Designing a nanobody against a type III secretion protein

The target is a type III secretion protein from the Telluria group of bacteria, and the binder is a nanobody of 123 residues. All structures and outcomes here come from computation, not from experiment.

Target sequence: MAQGEFLDWWFNPSMRSENASPLSRRLAYRLWCAEQGVRPDFPRAFDSGWQQFAGCDAQALLPAARLYGALLAVREGRHGALASLPSGERRWSLATAAIQPLVRLCRPSGDLQCDGLRELACAMEAGFPGMWDRLRLVLPGESAADAGAVLTGFMLRGLVNGAASGAAARRRLRCWGLCLEQADRVRSQGEWQ

Starting nanobody: QVQLQESGGGLVQAGGSLRLTCALSERISSFSRLGWFRQPPGKEREFVASLSVRIGITHYTDSVKGRFTISRDNAENTLYLQMNSLKTEDTAVYYCAARVSTKGDPSEKKIYWGQGTQVTVSS

Predicted complex (target, then binder):
Amino acid sequence: MAQGEFLDWWFNPSMRSENASPLSRRLAYRLWCAEQGVRPDFPRAFDSGWQQFAGCDAQALLPAARLYGALLAVREGRHGALASLPSGERRWSLATAAIQPLVRLCRPSGDLQCDGLRELACAMEAGFPGMWDRLRLVLPGESAADAGAVLTGFMLRGLVNGAASGAAARRRLRCWGLCLEQADRVRSQGEWQ
Amino acid sequence: QVQLQESGGGLVQAGGSLRLTCALSERISSFSRLGWFRQPPGKEREFVASLSVRIGITHYTDSVKGRFTISRDNAENTLYLQMNSLKTEDTAVYYCAARVSTKGDPSEKKIYWGQGTQVTVSS
């Protein structure tokens, strides 16, 4: 995504006034942030690799989160959790997890998709504060609330800084890229039929 | 009415390169996905490459990976296919395709196709 497209997404991805002055747009943005519970400013430190999530909707995110939960399940020896996946996704998850030493940040749920969203919230908050504030707005309310509650606990326990950088953080971001790509491949195949 | 027009096809020697262009009559943001397909002589039309408009993810059929690159120019409403290291097997009519971004009915599948441009790779 071009930097200009990312900045458009960050500063008002869903609402614009075509007739507003630049000053009026800044005021409208900050009021919208207050209403939505979004932190308006750029963080001082961030990993730009998280920008790949700008522009995602629930159709992109939810299947990718399910795949991410599946990678964790394989790494943790919980292969039975993959029974609900289509065979192609199950095979992909087994093959991918074999070479990706992915480690969980957050407590598990009983659901692969929920596990993925919890991990996304915590990893994204650590890597690019303010990204999850925006991304959660495109998710179903129950899914966003569950991940948000886990994120709140993660922040209160002081775990954010330890998750922000290093080899494990790079691995998590790599695995998210793989999950987004695979989920999009499956969706693309259905959309051309 | 959405219209797609391919250009840039022609005759090229094996190992050569071509760049295909697809002019779109609508803004790229109107579409959810853009793609290239090809129809080899005597065969069915087959998938070559696609691009997700919103997130920029690309996919390629195995036989073109590393040789072909799909890209776009939003300002010019243009889709590209850069074809390098061409092989005689790449000889086909190439079609661009666009899937409309639908907000209401997910069963509404609107795919628009171009008229095609001939690519011939000689040995």
């Amino acid at each position: 995504m071009a930097q200009g497209e990312f900045l458009d997404w960050w500063f008002n991805p869903s609402m614009r006034s075509e007739n507003a002055s630049p000053l009026s747009r800044r005021l409208a943005y900050r009021l919208w942030c207050a209403e939505q519970g979004v932190r308006p400013d750029f963080p001082r430190a961030f990993d730009s690799g998280w920008q790949q999530f700008a522009g995602c909707d629930a159709q992109a995110l939810l299947p990718a989160a399910r795949l991410y939960g599946a990678l964790l399940a394989v790494r943790e020896g919980r292969h039975g959790a993959l029974a609900s996946l289509p065979s192609g996704e199950r095979r992909w998850s087994l093959a991918t997890a074999a070479i990706q030493p992915l480690v969980r940040l957050c407590r598990p749920s009983g659901d692969l998709q929920c596990d993925g969203l919890r991990e996304l919230a915590c990893a994204m908050e650590a890597g690019f504060p303010g990204m999850w504030d925006r991304l959660r707005l495109v998710l179903p309310g129950e899914s966003a609330a569950d991940a948000g509650a886990v994120l709140t606990g993660f922040m209160l326990r002081g775990l954010v800084n330890g998750a922000a950088s290093g080899a494990a953080a790079r691995r998590r971001l790599r695995c998210w890229g793989l999950c987004l790509e695979q989920a999009d491949r499956v969706r693309s195949q259905g959309e051309w039929q | 009415q959405v219209q797609l027009q391919e250009s840039g096809g022609g005759l090229v020697q094996a190992g050569g390169s071509l760049r295909l262009t697809c002019a779109l009559s609508e803004r790229i943001s109107s579409f959810s996905r853009l793609g290239w397909f090809r129809q080899p002589p005597g065969k069915e039309r087959e998938f070559v490459a696609s691009l997700s408009v919103r997130i920029g993810i690309t996919h390629y059929t195995d036989s073109v990976k590393g040789r072909f690159t799909i890209s776009r120019d939003n300002a010019e409403n243009t889709l590209y296919l850069q074809m390098n290291s061409l092989k005689t097997e790449d000889t086909a009519v190439y079609y661009c395709a666009a899937r409309v971004s639908t907000k209401g009915d997910p069963s509404e599948k609107k795919i628009y196709w171009g008229q095609g441009t001939q690519v011939t790779v000689s040995s």

The site centres on the target's largely helical end, from L180 to Q193, which includes the acidic E181, D184 and E191, the basic R185 and R187, and the aromatic W192. The target's A54 to A60 segment and its amino terminus complete the surface. Numbering is sequential along each chain, not an antibody scheme, and every mutation is in the binder. The starting nanobody is the first running best.

1. S32N and A98D alter a CDR1 serine that grazes the target's E191 and a CDR3 alanine that grazes its W192. Does predicted binding go up, go down or stay flat? Far down. The mutant cannot be placed reliably on the target. A new negative charge near an aromatic ring and an acidic surface may be costly, though either mutation could be responsible.

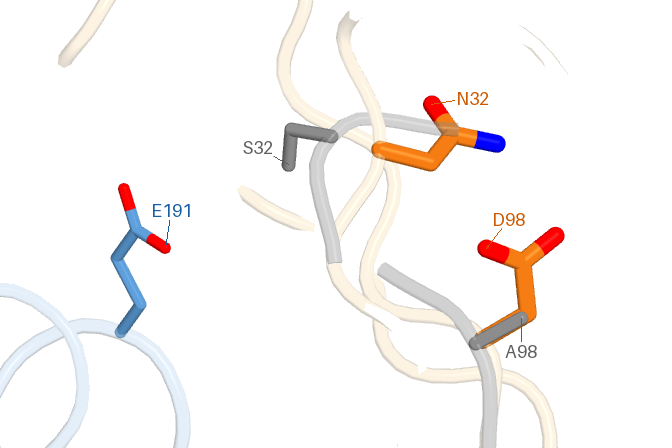
S32N and A98D are overlaid on the earlier design's pose near the target's E191, with old side chains gray, new ones orange and target residues blue. Only one of the repeated predictions is pictured each time, with dashes for its possible hydrogen bonds; the discussion ignores those that don't recur across predictions.

2. R54Q replaces a CDR2 arginine that forms a salt bridge with the target's D57 and a hydrogen bond with its G55 backbone. Is the mutant predicted to bind less well than the running best? No, about as well. The glutamine only skims the target, and the binder's H59 loses contact with the target's E181. The arginine's bonds seem to add little, perhaps because water competes for them. The running best stays.

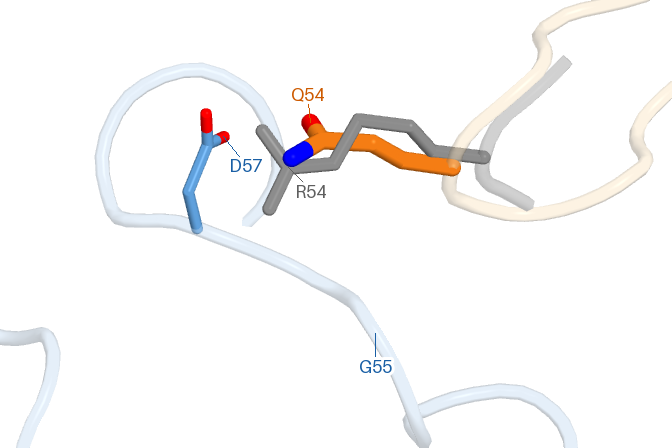
R54Q is shown with the target's G55 and D57.

3. G35L and I111V change a CDR1 glycine at the edge of the target's W192 and a CDR3 isoleucine resting against the same residue. Should this pair be avoided? Yes, predicted binding drops sharply, and no dependable pose emerges. Leucine may crowd the tryptophan while valine covers less of it, but their effects cannot be separated.

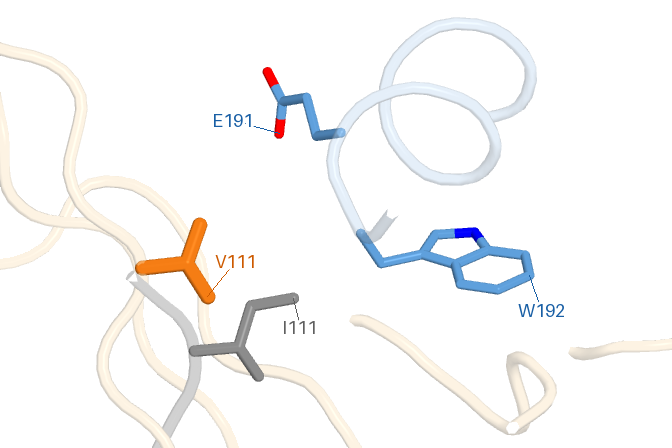
I111V is shown with the target's E191 and W192.

4. S50A and R99N come next. The CDR2 serine hydrogen-bonds to the target's S188 and touches its W192, while the CDR3 arginine lies along the target's E191 and bonds to its backbone. What is the predicted effect on binding? Positive. A50 gives up the hydrogen bond but stays against the tryptophan, and N99 keeps the backbone bond and now meets the tryptophan too. Smaller, uncharged side chains may fit better around the ring. Both mutations enter the running best.

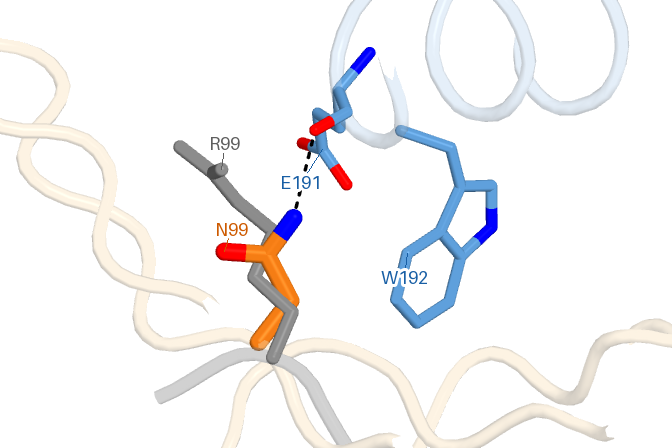
R99N is shown with the target's E191 and W192.

5. I111P puts proline in place of the isoleucine lying against the target's W192. Would you expect it to improve or spoil binding? It is predicted to spoil it. Proline still touches the tryptophan, but the binder's K109 loses a hydrogen bond to the target's G190 backbone. Proline restricts the chain and lacks an amide hydrogen, so it may distort the end of CDR3.

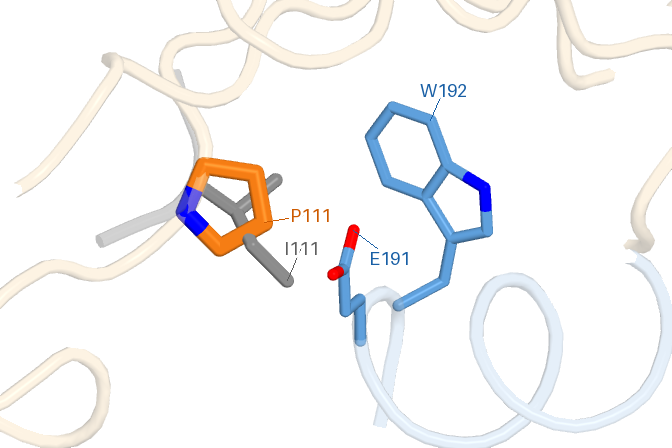
I111P is shown with the target's E191 and W192.

6. S52N lengthens a CDR2 serine that only just reaches the target's D184. Could it give the binder a tighter hold? Yes, the modelled hold is tighter. The asparagine sits against that aspartate and hydrogen-bonds to it, while the binder's R54 settles against the target's G55. The amide probably supplies the reach that serine lacks. S52N joins the running best.

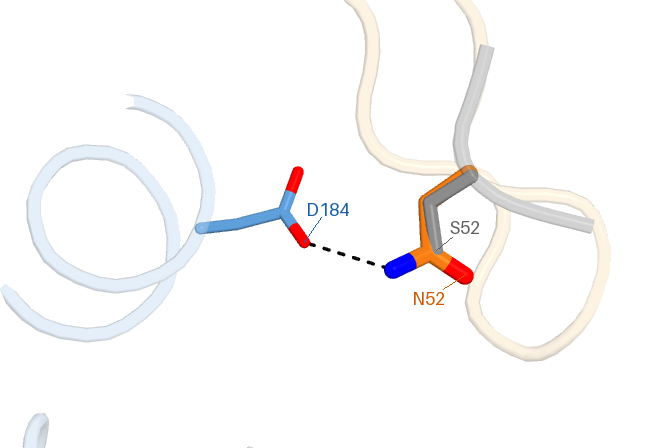
S52N is shown with the target's D184.

7. R33K and R54P replace arginines. R33, in CDR1, forms salt bridges with the target's D184 and E191 and touches its S188 and W192, despite the like charge of its R187 nearby. R54 bonds to the target's G55 backbone. Which way does predicted binding move? Steeply down, with no trustworthy placement. Lysine keeps the charge but lacks arginine's broad, flat tip for spanning acids, and proline may bend CDR2. Either could explain the loss.

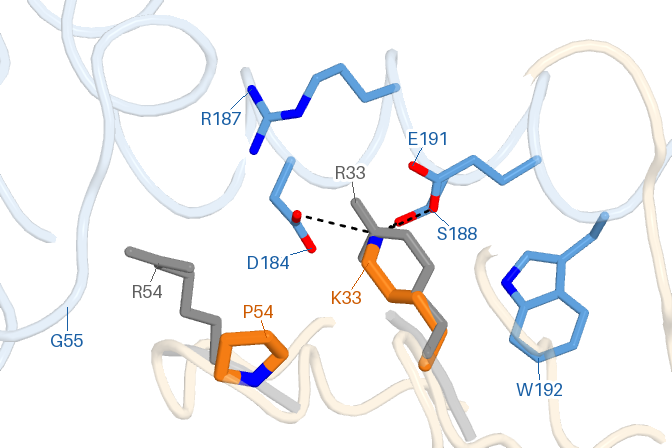
R33K and R54P are shown with the target's G55, D184, R187, S188, E191 and W192.

8. G35A and S101W enlarge the glycine bordering the target's W192 and a CDR3 serine with no lasting contact. Does this mutant bind less well than the running best in the prediction? Yes, less well. A35 meets the target's W192 and W101 meets its E191, but the binder's A50 loses touch with W192. Even a methyl group at position 35 may nudge the ring aside, although the bulky W101 could also be the cause.

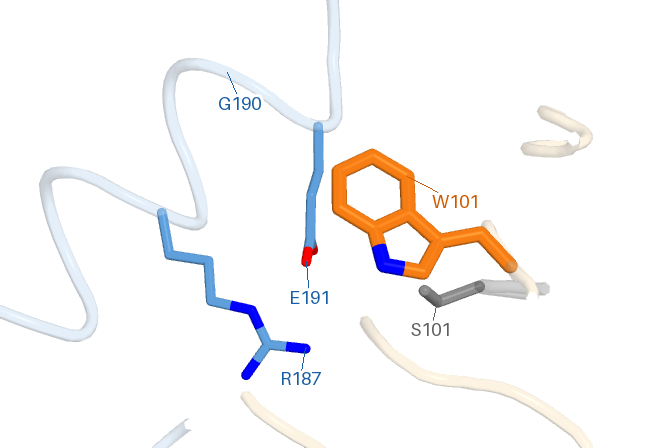
S101W is shown with the target's R187, G190 and E191.

9. I57S and I111L replace the CDR2 isoleucine lying across the target's L180, E181 and D184, and the isoleucine against its W192. Are these mutations best avoided? As a pair, yes: computed binding falls a long way, and the pose becomes uncertain. Serine removes most of a nonpolar side chain and leucine shifts a branch, so both patches may fit less closely.

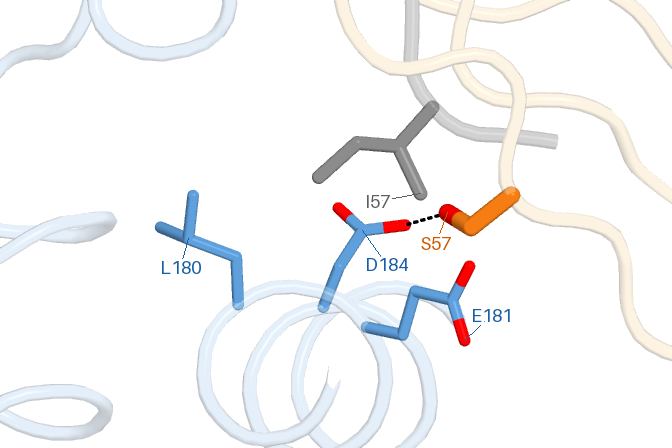
I57S is shown with the target's L180, E181 and D184.

10. R54G and I57F change the arginine bonded to the target's G55 and the isoleucine spanning its L180, E181 and D184. How would one word describe the predicted effect? Negative. G54 merely brushes the target's M1, while F57 touches the same residues as isoleucine did. Since R54Q is tolerated, the missing arginine seems a less likely cause than a floppier loop or an ill-fitting aromatic ring.

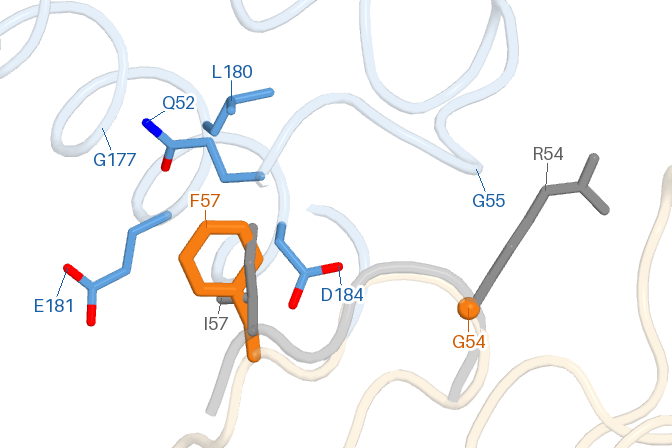
R54G and I57F are shown with the target's Q52, G55, G177, L180, E181 and D184.

11. N99L and P106Q both fall in CDR3. The asparagine bonds to the target's E191 backbone and touches its W192, and the proline makes no regular contact. Do they tend to improve or spoil predicted binding? They improve it. L99 loses the hydrogen bond but nestles against both target residues, and Q106 brushes the glutamate. The binder's K109 gains hydrogen bonds to the backbone of the target's E191 and Q193. Nonpolar cover for the tryptophan, a freer loop, or both may help. The pair is carried into the running best.

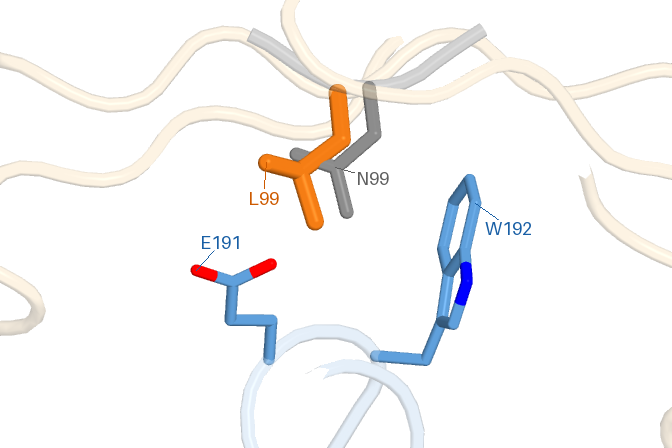
N99L is shown with the target's E191 and W192.

12. I55N and I57K make CDR2 more polar where I55 touches the target's C56 and I57 covers its L180, E181 and D184. Might the modelled hold tighten? No, it is much looser, and the binder finds no convincing position. Lysine looks like a natural partner for those acids, but the nonpolar contacts given up here probably matter more.

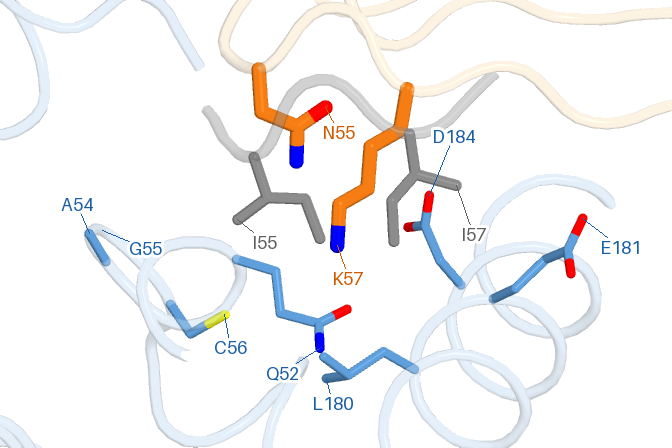
I55N and I57K are shown with the target's Q52, A54, G55, C56, L180, E181 and D184.

13. Q106I replaces the glutamine that brushes the target's E191. Is predicted binding up, down or flat? Flat. The isoleucine makes only a glancing contact with the target's G190. This position seems too peripheral for the choice between polar and nonpolar to matter, and the running best keeps Q106.

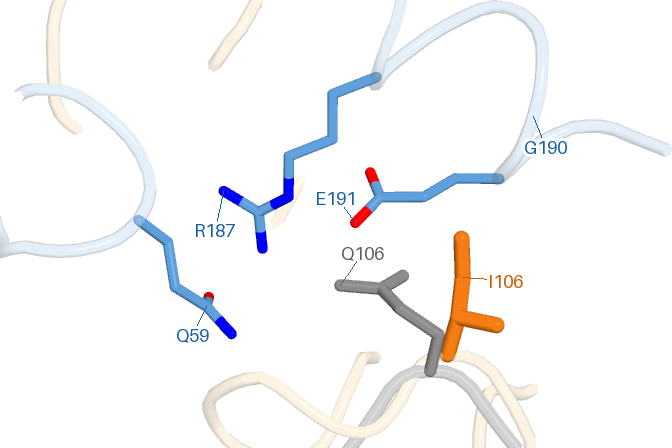
Q106I is shown with the target's Q59, R187, G190 and E191.

14. G104A adds a methyl group to a CDR3 glycine that skims the target's Q59. Is binding expected to be weaker than for the running best? No, much the same. The alanine rests on that glutamine and hydrogen-bonds to it through the binder's backbone. The contacts do not explain why this brings no gain, and the mutation is not kept.

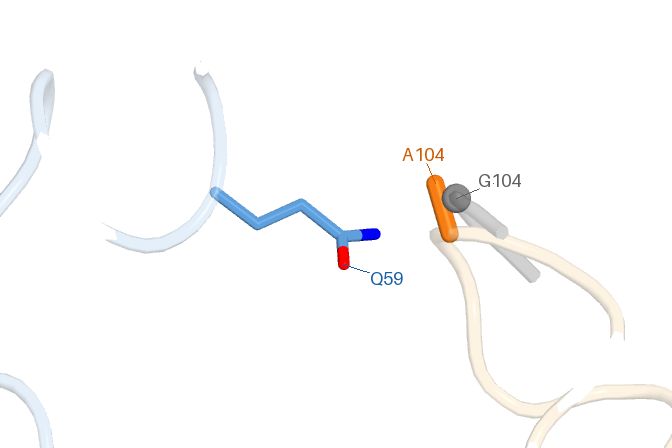
G104A is shown with the target's Q59.

15. L99I reshapes the leucine lying against the target's E191 and W192. Should it be avoided? Not necessarily, as it is predicted to be neutral. Isoleucine touches the same residues. The binder's R33 gains close contact with the target's E191, while its K109 loses the bond to the target's G190 backbone. Either branched nonpolar side chain appears to serve, and L99 stays.

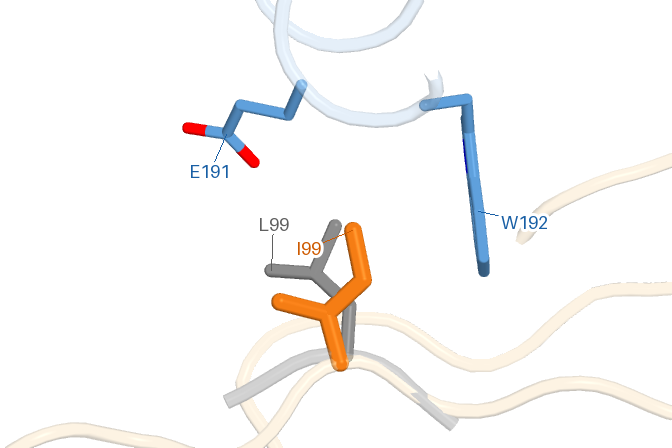
L99I is shown with the target's E191 and W192.

16. L34E and A97Q change a CDR1 leucine that hardly reaches the target's W192 and a CDR3 alanine set against it. What is the predicted effect, in brief? Strongly negative, with no credible pose. Position 34 probably points into the nanobody's core, where a charge would be disruptive, and glutamine may take up room the tryptophan needs.

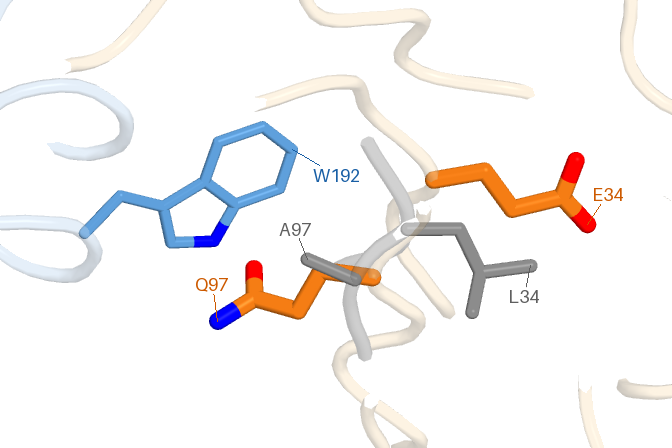
L34E and A97Q are shown with the target's W192.

17. G35V and I55Y enlarge the glycine beside the target's W192 and the isoleucine on its C56. Is this likely to improve or spoil binding? The prediction is that it spoils it badly. Y55 touches the target's C56, D57 and A60 and hydrogen-bonds to D57, which also forms a salt bridge with the binder's R54. That arginine leaves the target's G55. V35 meets the target's W192, but the binder's R33 and A50 lose it. As with G35A, this suggests a displaced ring, though no mutant changes position 35 alone.

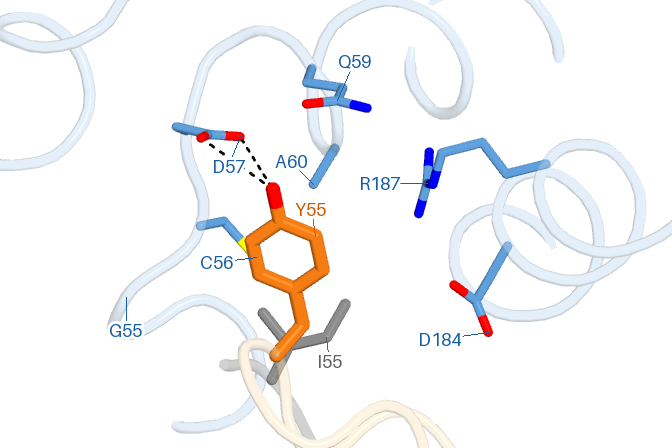
I55Y is shown with the target's G55, C56, D57, Q59, A60, D184 and R187.

18. H59E and S101Y replace a CDR2 histidine and the serine that now grazes the target's E191. The histidine lies against the target's E181, D184 and R185, hydrogen-bonding to D184 and the R185 backbone. Could the pair strengthen the predicted hold? No, it loosens greatly. E59 still touches the target's R185 and bonds to its S188, but loses the histidine's other contacts. Y101 bonds to the target's E191, and the binder's Q106 to the target's R187. Repulsion between the new glutamate and the target's acids is plausible, though bulk at position 101 may contribute too.

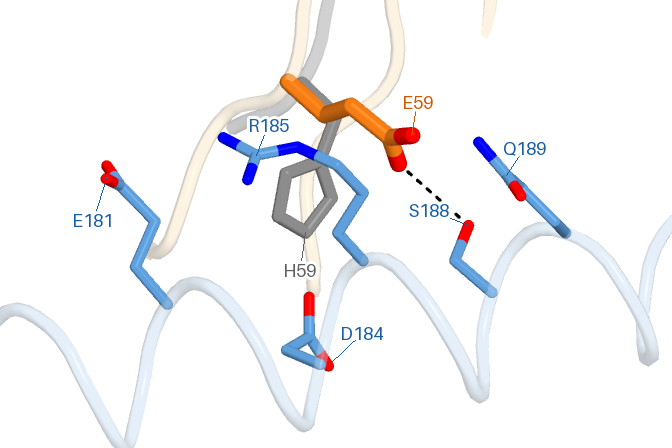
H59E is shown with the target's E181, D184, R185, S188 and Q189.

The best design overall is mutant 11, which differs from the start by S50A, S52N, R99L and P106Q. It is predicted to bind far better than the starting nanobody, and its interface is modelled with confidence.

Final nanobody: QVQLQESGGGLVQAGGSLRLTCALSERISSFSRLGWFRQPPGKEREFVAALNVRIGITHYTDSVKGRFTISRDNAENTLYLQMNSLKTEDTAVYYCAALVSTKGDQSEKKIYWGQGTQVTVSS

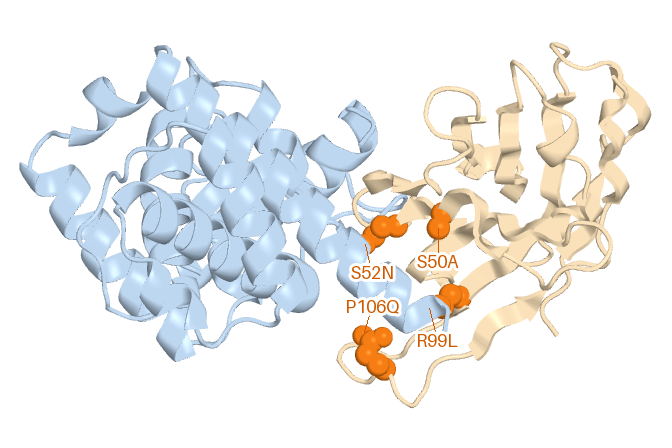
The whole final complex is shown with the target pale blue, the binder pale orange and the side chains that differ from the start as orange spheres.

The predictions favor a close, mostly nonpolar pocket for the target's W192, lined by the binder's F37, A50, A97, L99 and I111. Leucine or isoleucine suits position 99, and glycine at 35 appears to leave the ring room. For the target's D184, they favor positively charged or hydrogen-bonding partners: the binder's R33, which also pairs with the target's E191, along with N52 and H59. Only at position 52 is a gain traced to a single mutation. The binder's I55 and I57 supply nonpolar contact, and its K109 bonds to the backbone at the target's end, while positions 54, 104 and 106 accept some variation.

The predictions argue against proline at the binder's position 111 and, from paired mutations only, against enlarging 35, large aromatics at 101, polar residues at 55 and 57, and acids at 34, 59 or 98. Extra contacts elsewhere do not appear to repay a poorer fit around the target's W192 and D184.